Sequence variants of a minibinder against VapC9

The target was an archaeal VapC9 PIN-like domain-containing protein.

Target sequence: MYVIVDTSSMLFAMESRKSAIDTVELKYPGKGILISKGVIKELSGIGSGKGKRAATARSCLEILKLKNVKVDSNTGNVDRWILSRAGESDIYCVITNDTELFNRLRFKNIAVFKLSRNGILK

Starting binder sequence: QREEKARFAEEILTGLAKHILSLIKEAEEKKEGGEDAKAVEDETEAMIEHFPVLLRLILRALQ

This is the structural model for those sequences.
């Protein structure tokens, strides 16, 4: 079983000086973590800029180098990929801090949660 | 294998340290400046704040 993590949750965690990957691993021990190449592309694009958000994105990329997450080859729009992929039987839940994506997933009766500064919100 | 992990960790740490030092130097040159100076200062602060998180993860990866 896999937990899908998106770009927004990775950025949010890093802004709070935490690893989204480690937070998910602590909450759901024994679950794999799944992202798409689209997440890496989004972080790389943000990281090519300047300022705090660019530094945050680059730090997220360093975390991904250090962690063993499953990477789907899809390079397209991350939200579209999540909406189609999250309904499959091997997906335990989705973690996103994007309110629009969160609401769309809830409308589809897909298990979805947001990160907080202290863990994963219900 | 542990030797390879240690070299990988050293490479990441060295790159981060060099980048932070480069940003600190740039921020000093642009001190008290406009939006570019603020952006460099914010980026530097963020990298410094993120370093302990990355270091902890690197140490775990060596286990």
């Amino acid at each position: 079983m896999y937990v899908i993590v998106d770009t927004s949750s990775m950025l949010f965690a890093m802004e709070s000086r935490k690893s989204a990957i480690d937070t998910v691993e602590l909450k759901y021990p024994g679950k794999g973590i799944l992202i798409s190449k689209g997440v890496i592309k989004e972080l790389s694009g943000i990281g090519s800029g300047k300022g705090k958000r660019a530094a945050t994105a680059r730090s997220c990329l360093e975390i991904l180098k250090l962690k063993n997450v499953k990477v789907d080859s899809n390079t397209g729009n991350v939200d579209r990929w999540i909406l189609s992929r999250a309904g499959e039987s091997d997906i335990y839940c989705v973690i996103t801090n994007d309110t629009e994506l969160f609401n769309r997933l809830r409308f589809k009766n897909i298990a979805v949660f947001k990160l907080s500064r202290n863990g994963i919100l219900k | 294998q542990r030797e390879e992990k240690a070299r990988f960790a050293e490479e990441i740490l060295t790159g981060l340290a060099k980048h932070i030092l480069s940003l600190i130097k740039e921020a000093e040159e642009k001190k008290e400046g406009g939006e570019d100076a603020k952006a460099v200062e914010d980026e530097t602060e963020a990298m410094i704040e993120h370093f302990p998180v990355l270091l902890r993860l690197i140490l775990r990866a060596l286990q």

All structures and all effects of sequence changes described here were predicted by computation rather than measured.

1. The first candidate combined I12->V, I58->G and R60->D, and was flagged as making no predicted difference to affinity. On binder helix 1, valine kept the contact with target L66 and added target E62 and K65. On helix 2, glycine nearly lost hold of target L66, and aspartate replaced a salt bridge to target D22 with a pairing of like charges. Gains may have offset losses. The starting design remained the parent, the best design so far and the basis of the next candidate.

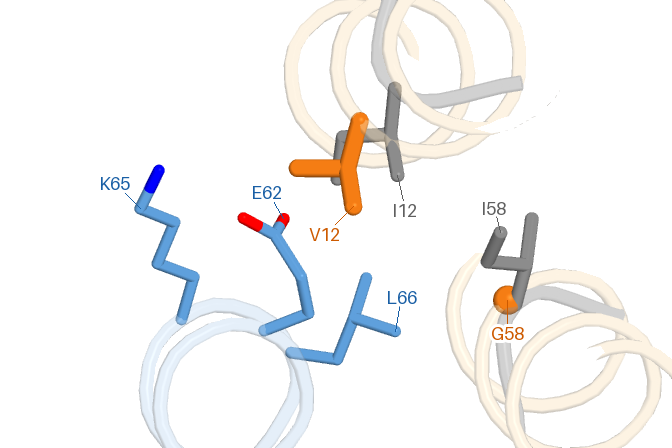
Binder I12->V and I58->G beside target E62, K65 and L66, with old side chains in gray, new ones in orange and target residues in blue. These views use one predicted model apiece and draw its polar contacts as dashes; the discussion ignores those that don't recur across predictions.

2. Together, F8->I and H19->D on helix 1 rendered the binder stickier toward the target in the prediction. Isoleucine rested against target K65, which phenylalanine had only grazed, and aspartate formed a salt bridge with target R58. Either substitution could have been responsible, and both passed into the new parent.

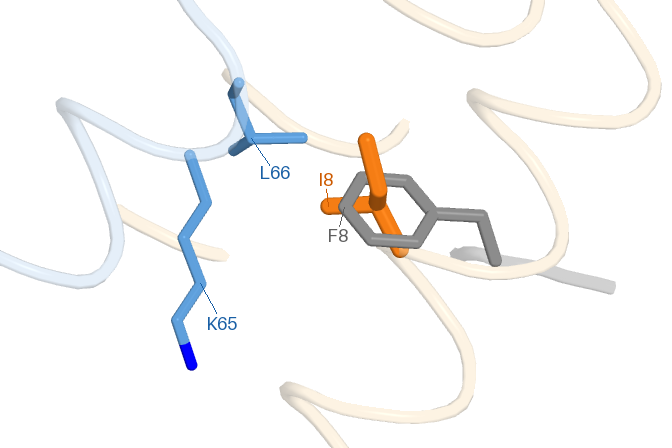
Binder F8->I beside target K65 and L66.

3. The substitution H50->N on helix 2 amounted to a non-event for predicted binding. Histidine had lain against target M14, T56 and S59 and made a hydrogen bond to that serine. Asparagine lost target T56 but preserved the rest, while binder L57 picked up target S19 and D22, perhaps in compensation. The parent was kept.

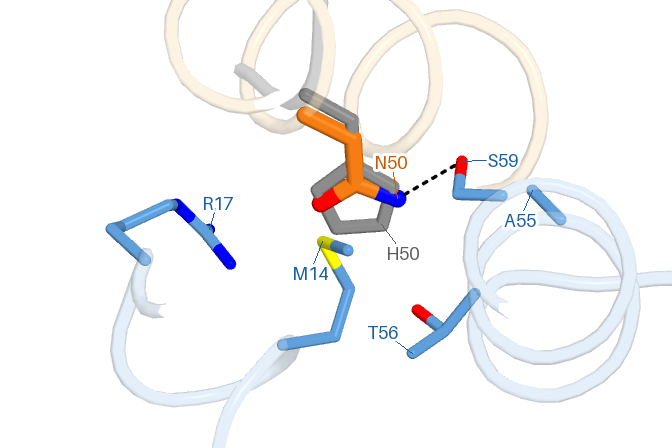
Binder H50->N among target M14, T56 and S59.

4. When placed in the parent, D19->P shifted predicted binding unfavorably. The salt bridge to target R58 disappeared, and binder I8 lost its contact with target K65. Proline lacks the backbone amide hydrogen that a helix relies on, so a disturbance of helix 1 may have mattered more than the missing charge. The substitution was dropped.

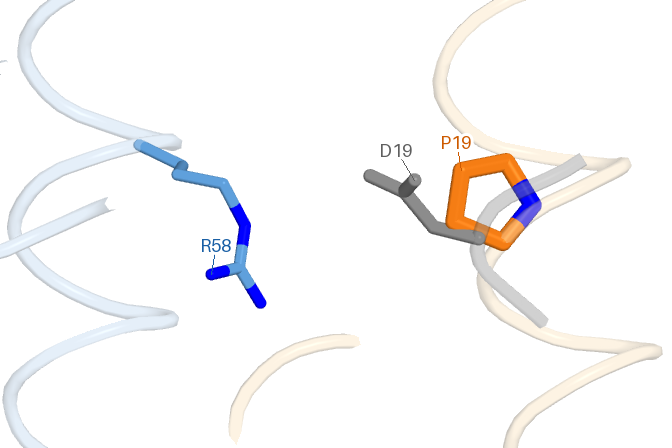
Binder D19->P beside target R58.

5. The prediction flagged A39->E on helix 2 as a large gain in affinity. Alanine had scarcely reached G51 in a target loop, whereas the longer glutamate lay against it, and binder L54 regained an earlier contact with target E62. The negative charge may also have suited the neighboring target lysines K50 and K52, although no salt bridge appeared. This candidate became the parent.

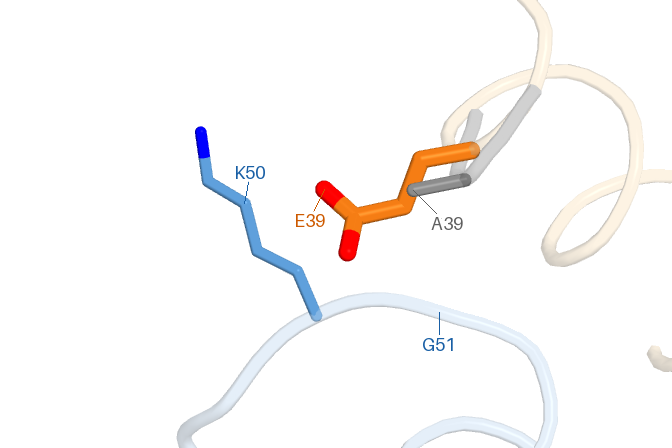
Binder A39->E beside target K50 and G51.

6. Repeated in this parent, H50->N left the modelled binder less sticky toward the target. Asparagine again kept target M14 and the hydrogen bond to target S59 while giving up target T56. This time binder L54 also lost target E62 and I63, suggesting that the cost of a smaller side chain depended on the rest of the interface. Histidine was retained.

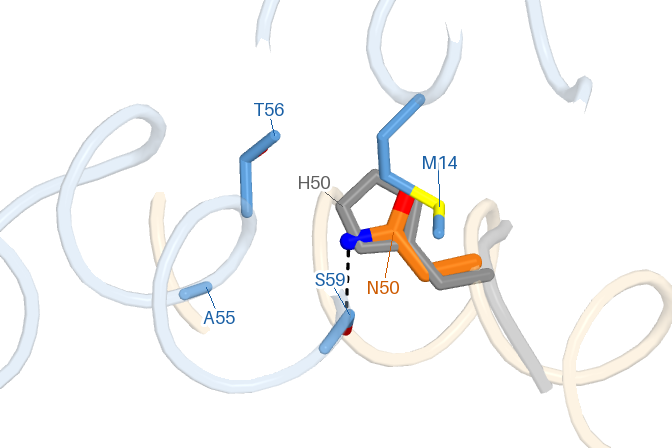
Binder H50->N among target M14, A55, T56 and S59.

7. As computed, V53->D on helix 2 was a large loss for binding. Valine had sat against target M14 and R17, but the candidate could not be placed on the target with confidence, so its contacts were unknown. A plausible cause was the cost of stripping water from a carboxylate beside a nonpolar methionine. The parent was unchanged.

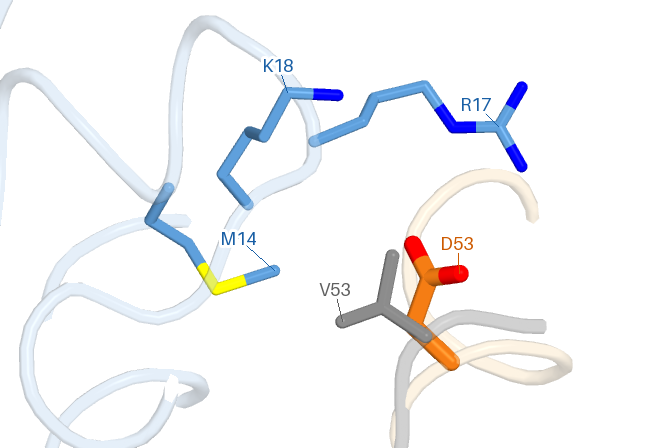
Binder V53->D with target M14, R17 and K18.

8. Introduced together on helix 2, E39->W, A46->E and M47->Y shifted predicted binding sharply for the worse. Tryptophan met target K50 in place of G51. Binder E46 gained a salt bridge to target R17 and a hydrogen bond to target T56, and tyrosine made a hydrogen bond to target R58. These added bonds did not explain the decline. Removing binder E39 or crowding the helix face with larger residues might have caused it, and all three substitutions were discarded.

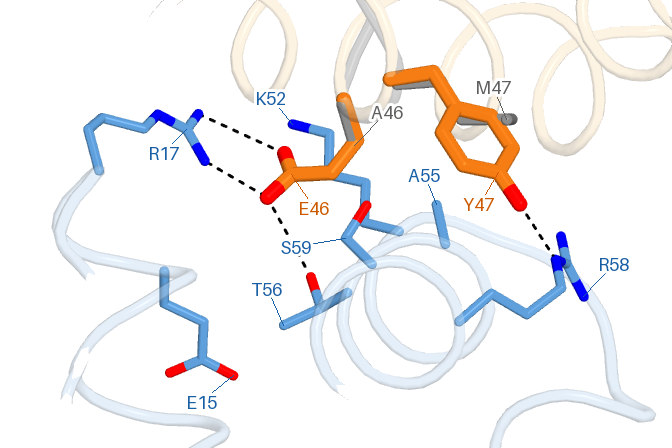
Binder A46->E and M47->Y among target R17, K52, A55, T56 and R58.

9. The pair E49->H and R60->Q on helix 2 registered as neutral for predicted affinity. Histidine lay against target R17 as glutamate had, while glutamine gave up the salt bridge to target D22. As in the first candidate, that bridge seemed dispensable, perhaps because water competes well for exposed charges. Neither substitution was carried forward.

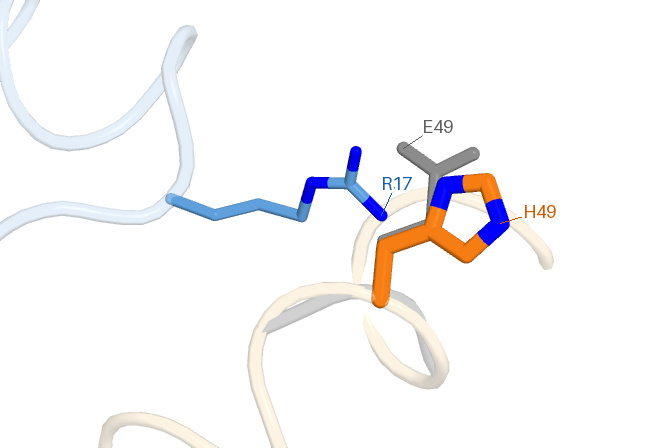
Binder E49->H beside target R17.

10. With H50->S, the binder was predicted to be far less sticky toward the target. Serine preserved the hydrogen bond to target S59 but lost the ring's close fit against target M14, T56 and S59. Taken with the milder results for asparagine, this suggested that the site needed enough bulk to fill it, and that a hydrogen bond alone was insufficient. Histidine stayed.

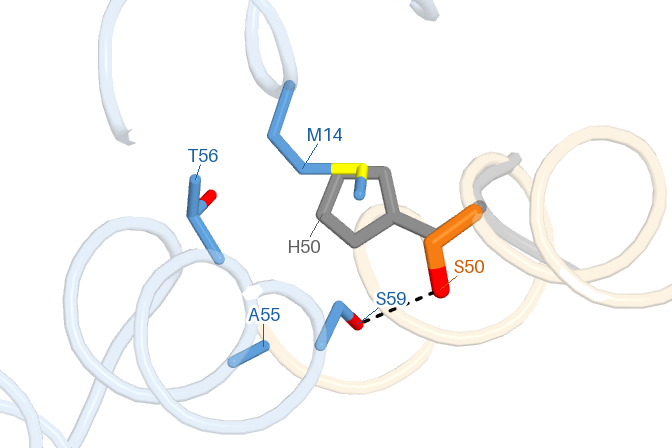
Binder H50->S among target M14, A55, T56 and S59.

11. The substitution L57->V on helix 2 counted as a gain for predicted binding. Valine kept leucine's contacts with target D22 and I63. Elsewhere, binder I8 reached target L66, binder H50 reached target A55 and binder V53 reached target K18, although binder L54 lost target E62. The shorter side chain may have let the helices settle more closely onto the target. This candidate became the parent.

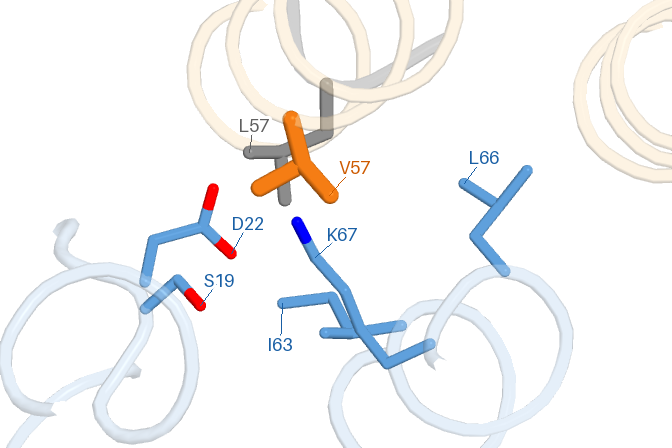
Binder L57->V among target S19, D22, I63 and L66.

12. Placed in that parent, E39->Q moved predicted binding in an unfavorable direction. Glutamine lay against target K50 and G51 just as glutamate had, but binder H50 lost target A55. Because the two side chains are similar in shape, the result hinted that negative charge near the target lysine helped in this background. Glutamate was retained.

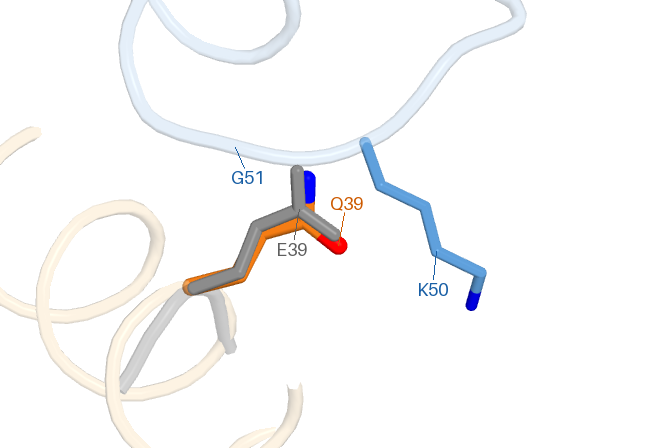
Binder E39->Q beside target K50 and G51.

13. The helix 1 combination A9->G, D19->H and G33->K was flagged as a predicted gain in affinity. Binder position 9 only brushed target L66 before and after, and position 33 had no lasting contact in either form. Binder D19 had by now lost its salt bridge, and the restored histidine merely grazed target R58. The contacts did not explain the gain. All three substitutions entered the parent.

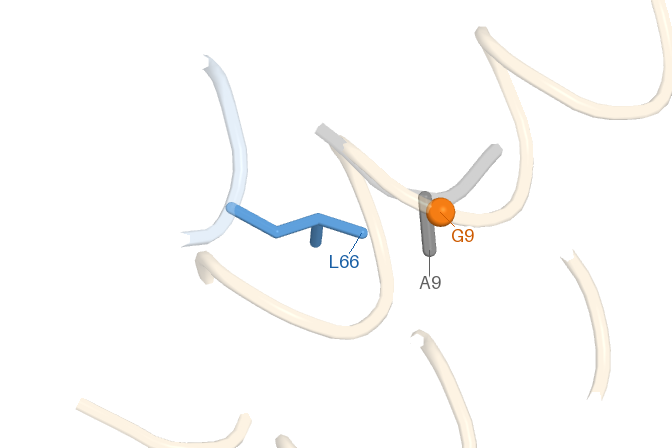
Binder A9->G beside target L66.

14. In the model, I12->H, H19->D and E43->I rendered the binder far less sticky toward the target. Binder H12 gained a hydrogen bond to target E62 but lost the nonpolar contact with target L66, and binder D19 found no steady partner. On helix 2, isoleucine still touched target G51 but could make neither glutamate's hydrogen bond to that residue's backbone nor its salt bridge to target R58. These losses were plausible causes, though none was tested alone. The candidate was set aside.

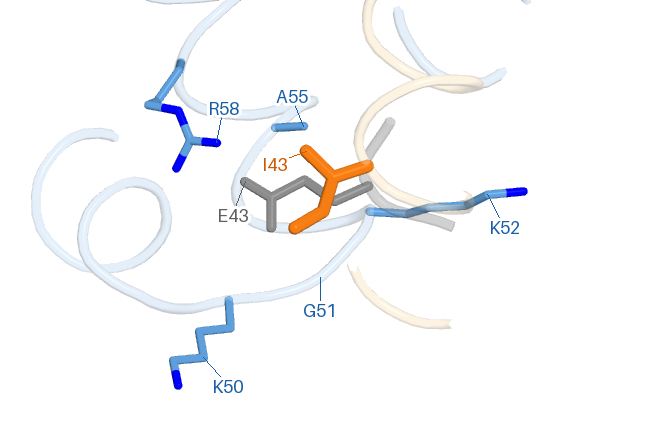
Binder E43->I among target G51, K52, A55 and R58.

15. By the prediction, K25->E on helix 1 was of no consequence for binding. Neither lysine nor glutamate made a lasting contact with the target, which probably explained why even a reversal of charge was tolerated. The parent was kept.

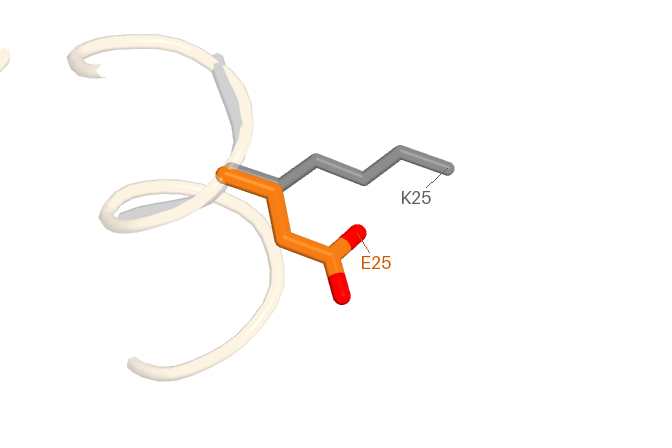
Binder K25->E, with no target residue near enough to be drawn.

16. When tried again in the current parent, E39->Q left predicted binding about where it was. Both side chains again lay against target K50 and G51. The contacts did not reveal why this differed from candidate 12, but the two results suggested that glutamine could supply the reach to the loop while the value of the charge varied with background. Glutamate stayed.

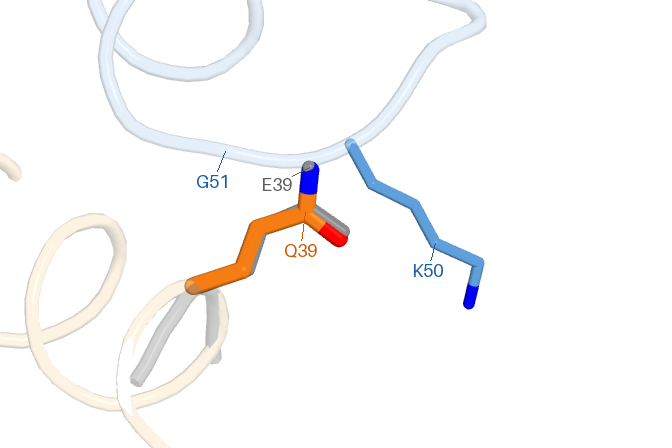
Binder E39->Q next to target K50 and G51.

17. The helix 2 set E43->H, V53->W and L54->Y was flagged as a large predicted loss of affinity. In the parent, binder E43 had bonded to target G51 and R58, binder V53 had fitted against target M14, R17 and K18, and binder L54 had met target I63. No reliable arrangement of the complex emerged for the candidate. The bulky rings may not have fitted, or the glutamate's bonds may have been missed. None of the substitutions was kept.

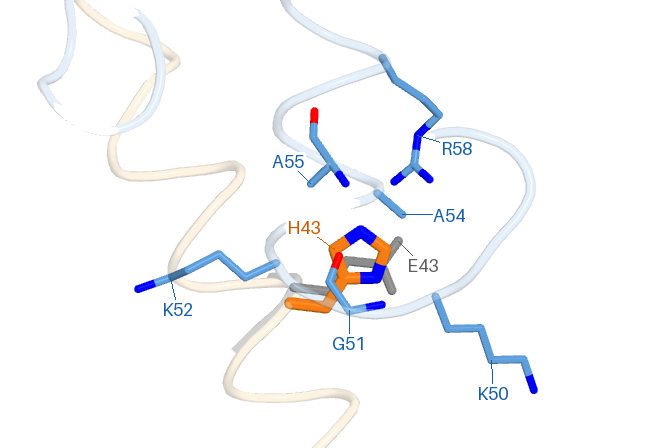
Binder E43->H, with the candidate laid onto the parent's pose, near target G51, K52, A55 and R58.

18. With H19->R on helix 1, the modelled binder was no more or less sticky toward the target. Arginine lay against target R58, which histidine had only grazed, but it also brought two positive charges together. The effects may have cancelled, or this position may have contributed little. The parent was retained.

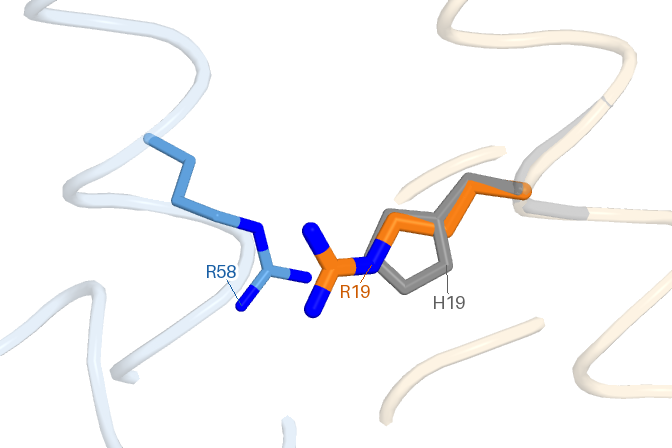
Binder H19->R beside target R58.

The best design overall was candidate 13. It carried F8->I, A9->G, G33->K, A39->E and L57->V, with position 19 back at its original histidine. Its interface was modelled with confidence, and its predicted binding was far better than that of the start.

Final binder sequence: QREEKARIGEEILTGLAKHILSLIKEAEEKKEKGEDAKEVEDETEAMIEHFPVLLRVILRALQ

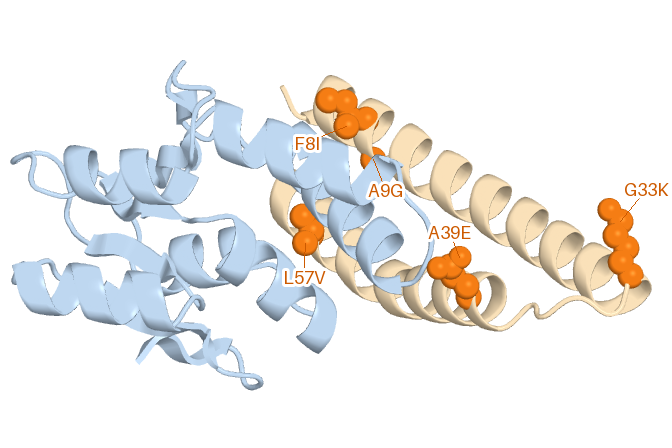
The whole final complex, with the target in pale blue, the binder in pale orange and side chains that differ from the start as orange spheres.

Against this target, the predictions favored an interface carried mainly by binder helix 2. At its center they preferred histidine at position 50, large enough to cover target M14, A55 and T56 while hydrogen bonding to target S59. Compact nonpolar residues suited the positions nearby: valine at 53 against target M14, R17 and K18, and valine over leucine at 57 against target D22 and I63. Toward the target's K50 and G51 loop, glutamate at binder position 39 was much better than alanine, and glutamine matched it in only one of two backgrounds. Binder E43 linked that loop to target R58, although it was never changed alone. On helix 1, the favored design placed isoleucines at 8 and 12 against the patch formed by target E62, K65 and L66, again without separate tests.

The predictions disfavored a small side chain at binder position 50, aspartate at 53 and proline at 19. They also disfavored combinations that loaded helix 2 with bulky aromatic residues or removed binder E43. Charge at binder positions 19, 25, 49 and 60 appeared to matter little, and added salt bridges or hydrogen bonds did not ensure better predicted binding.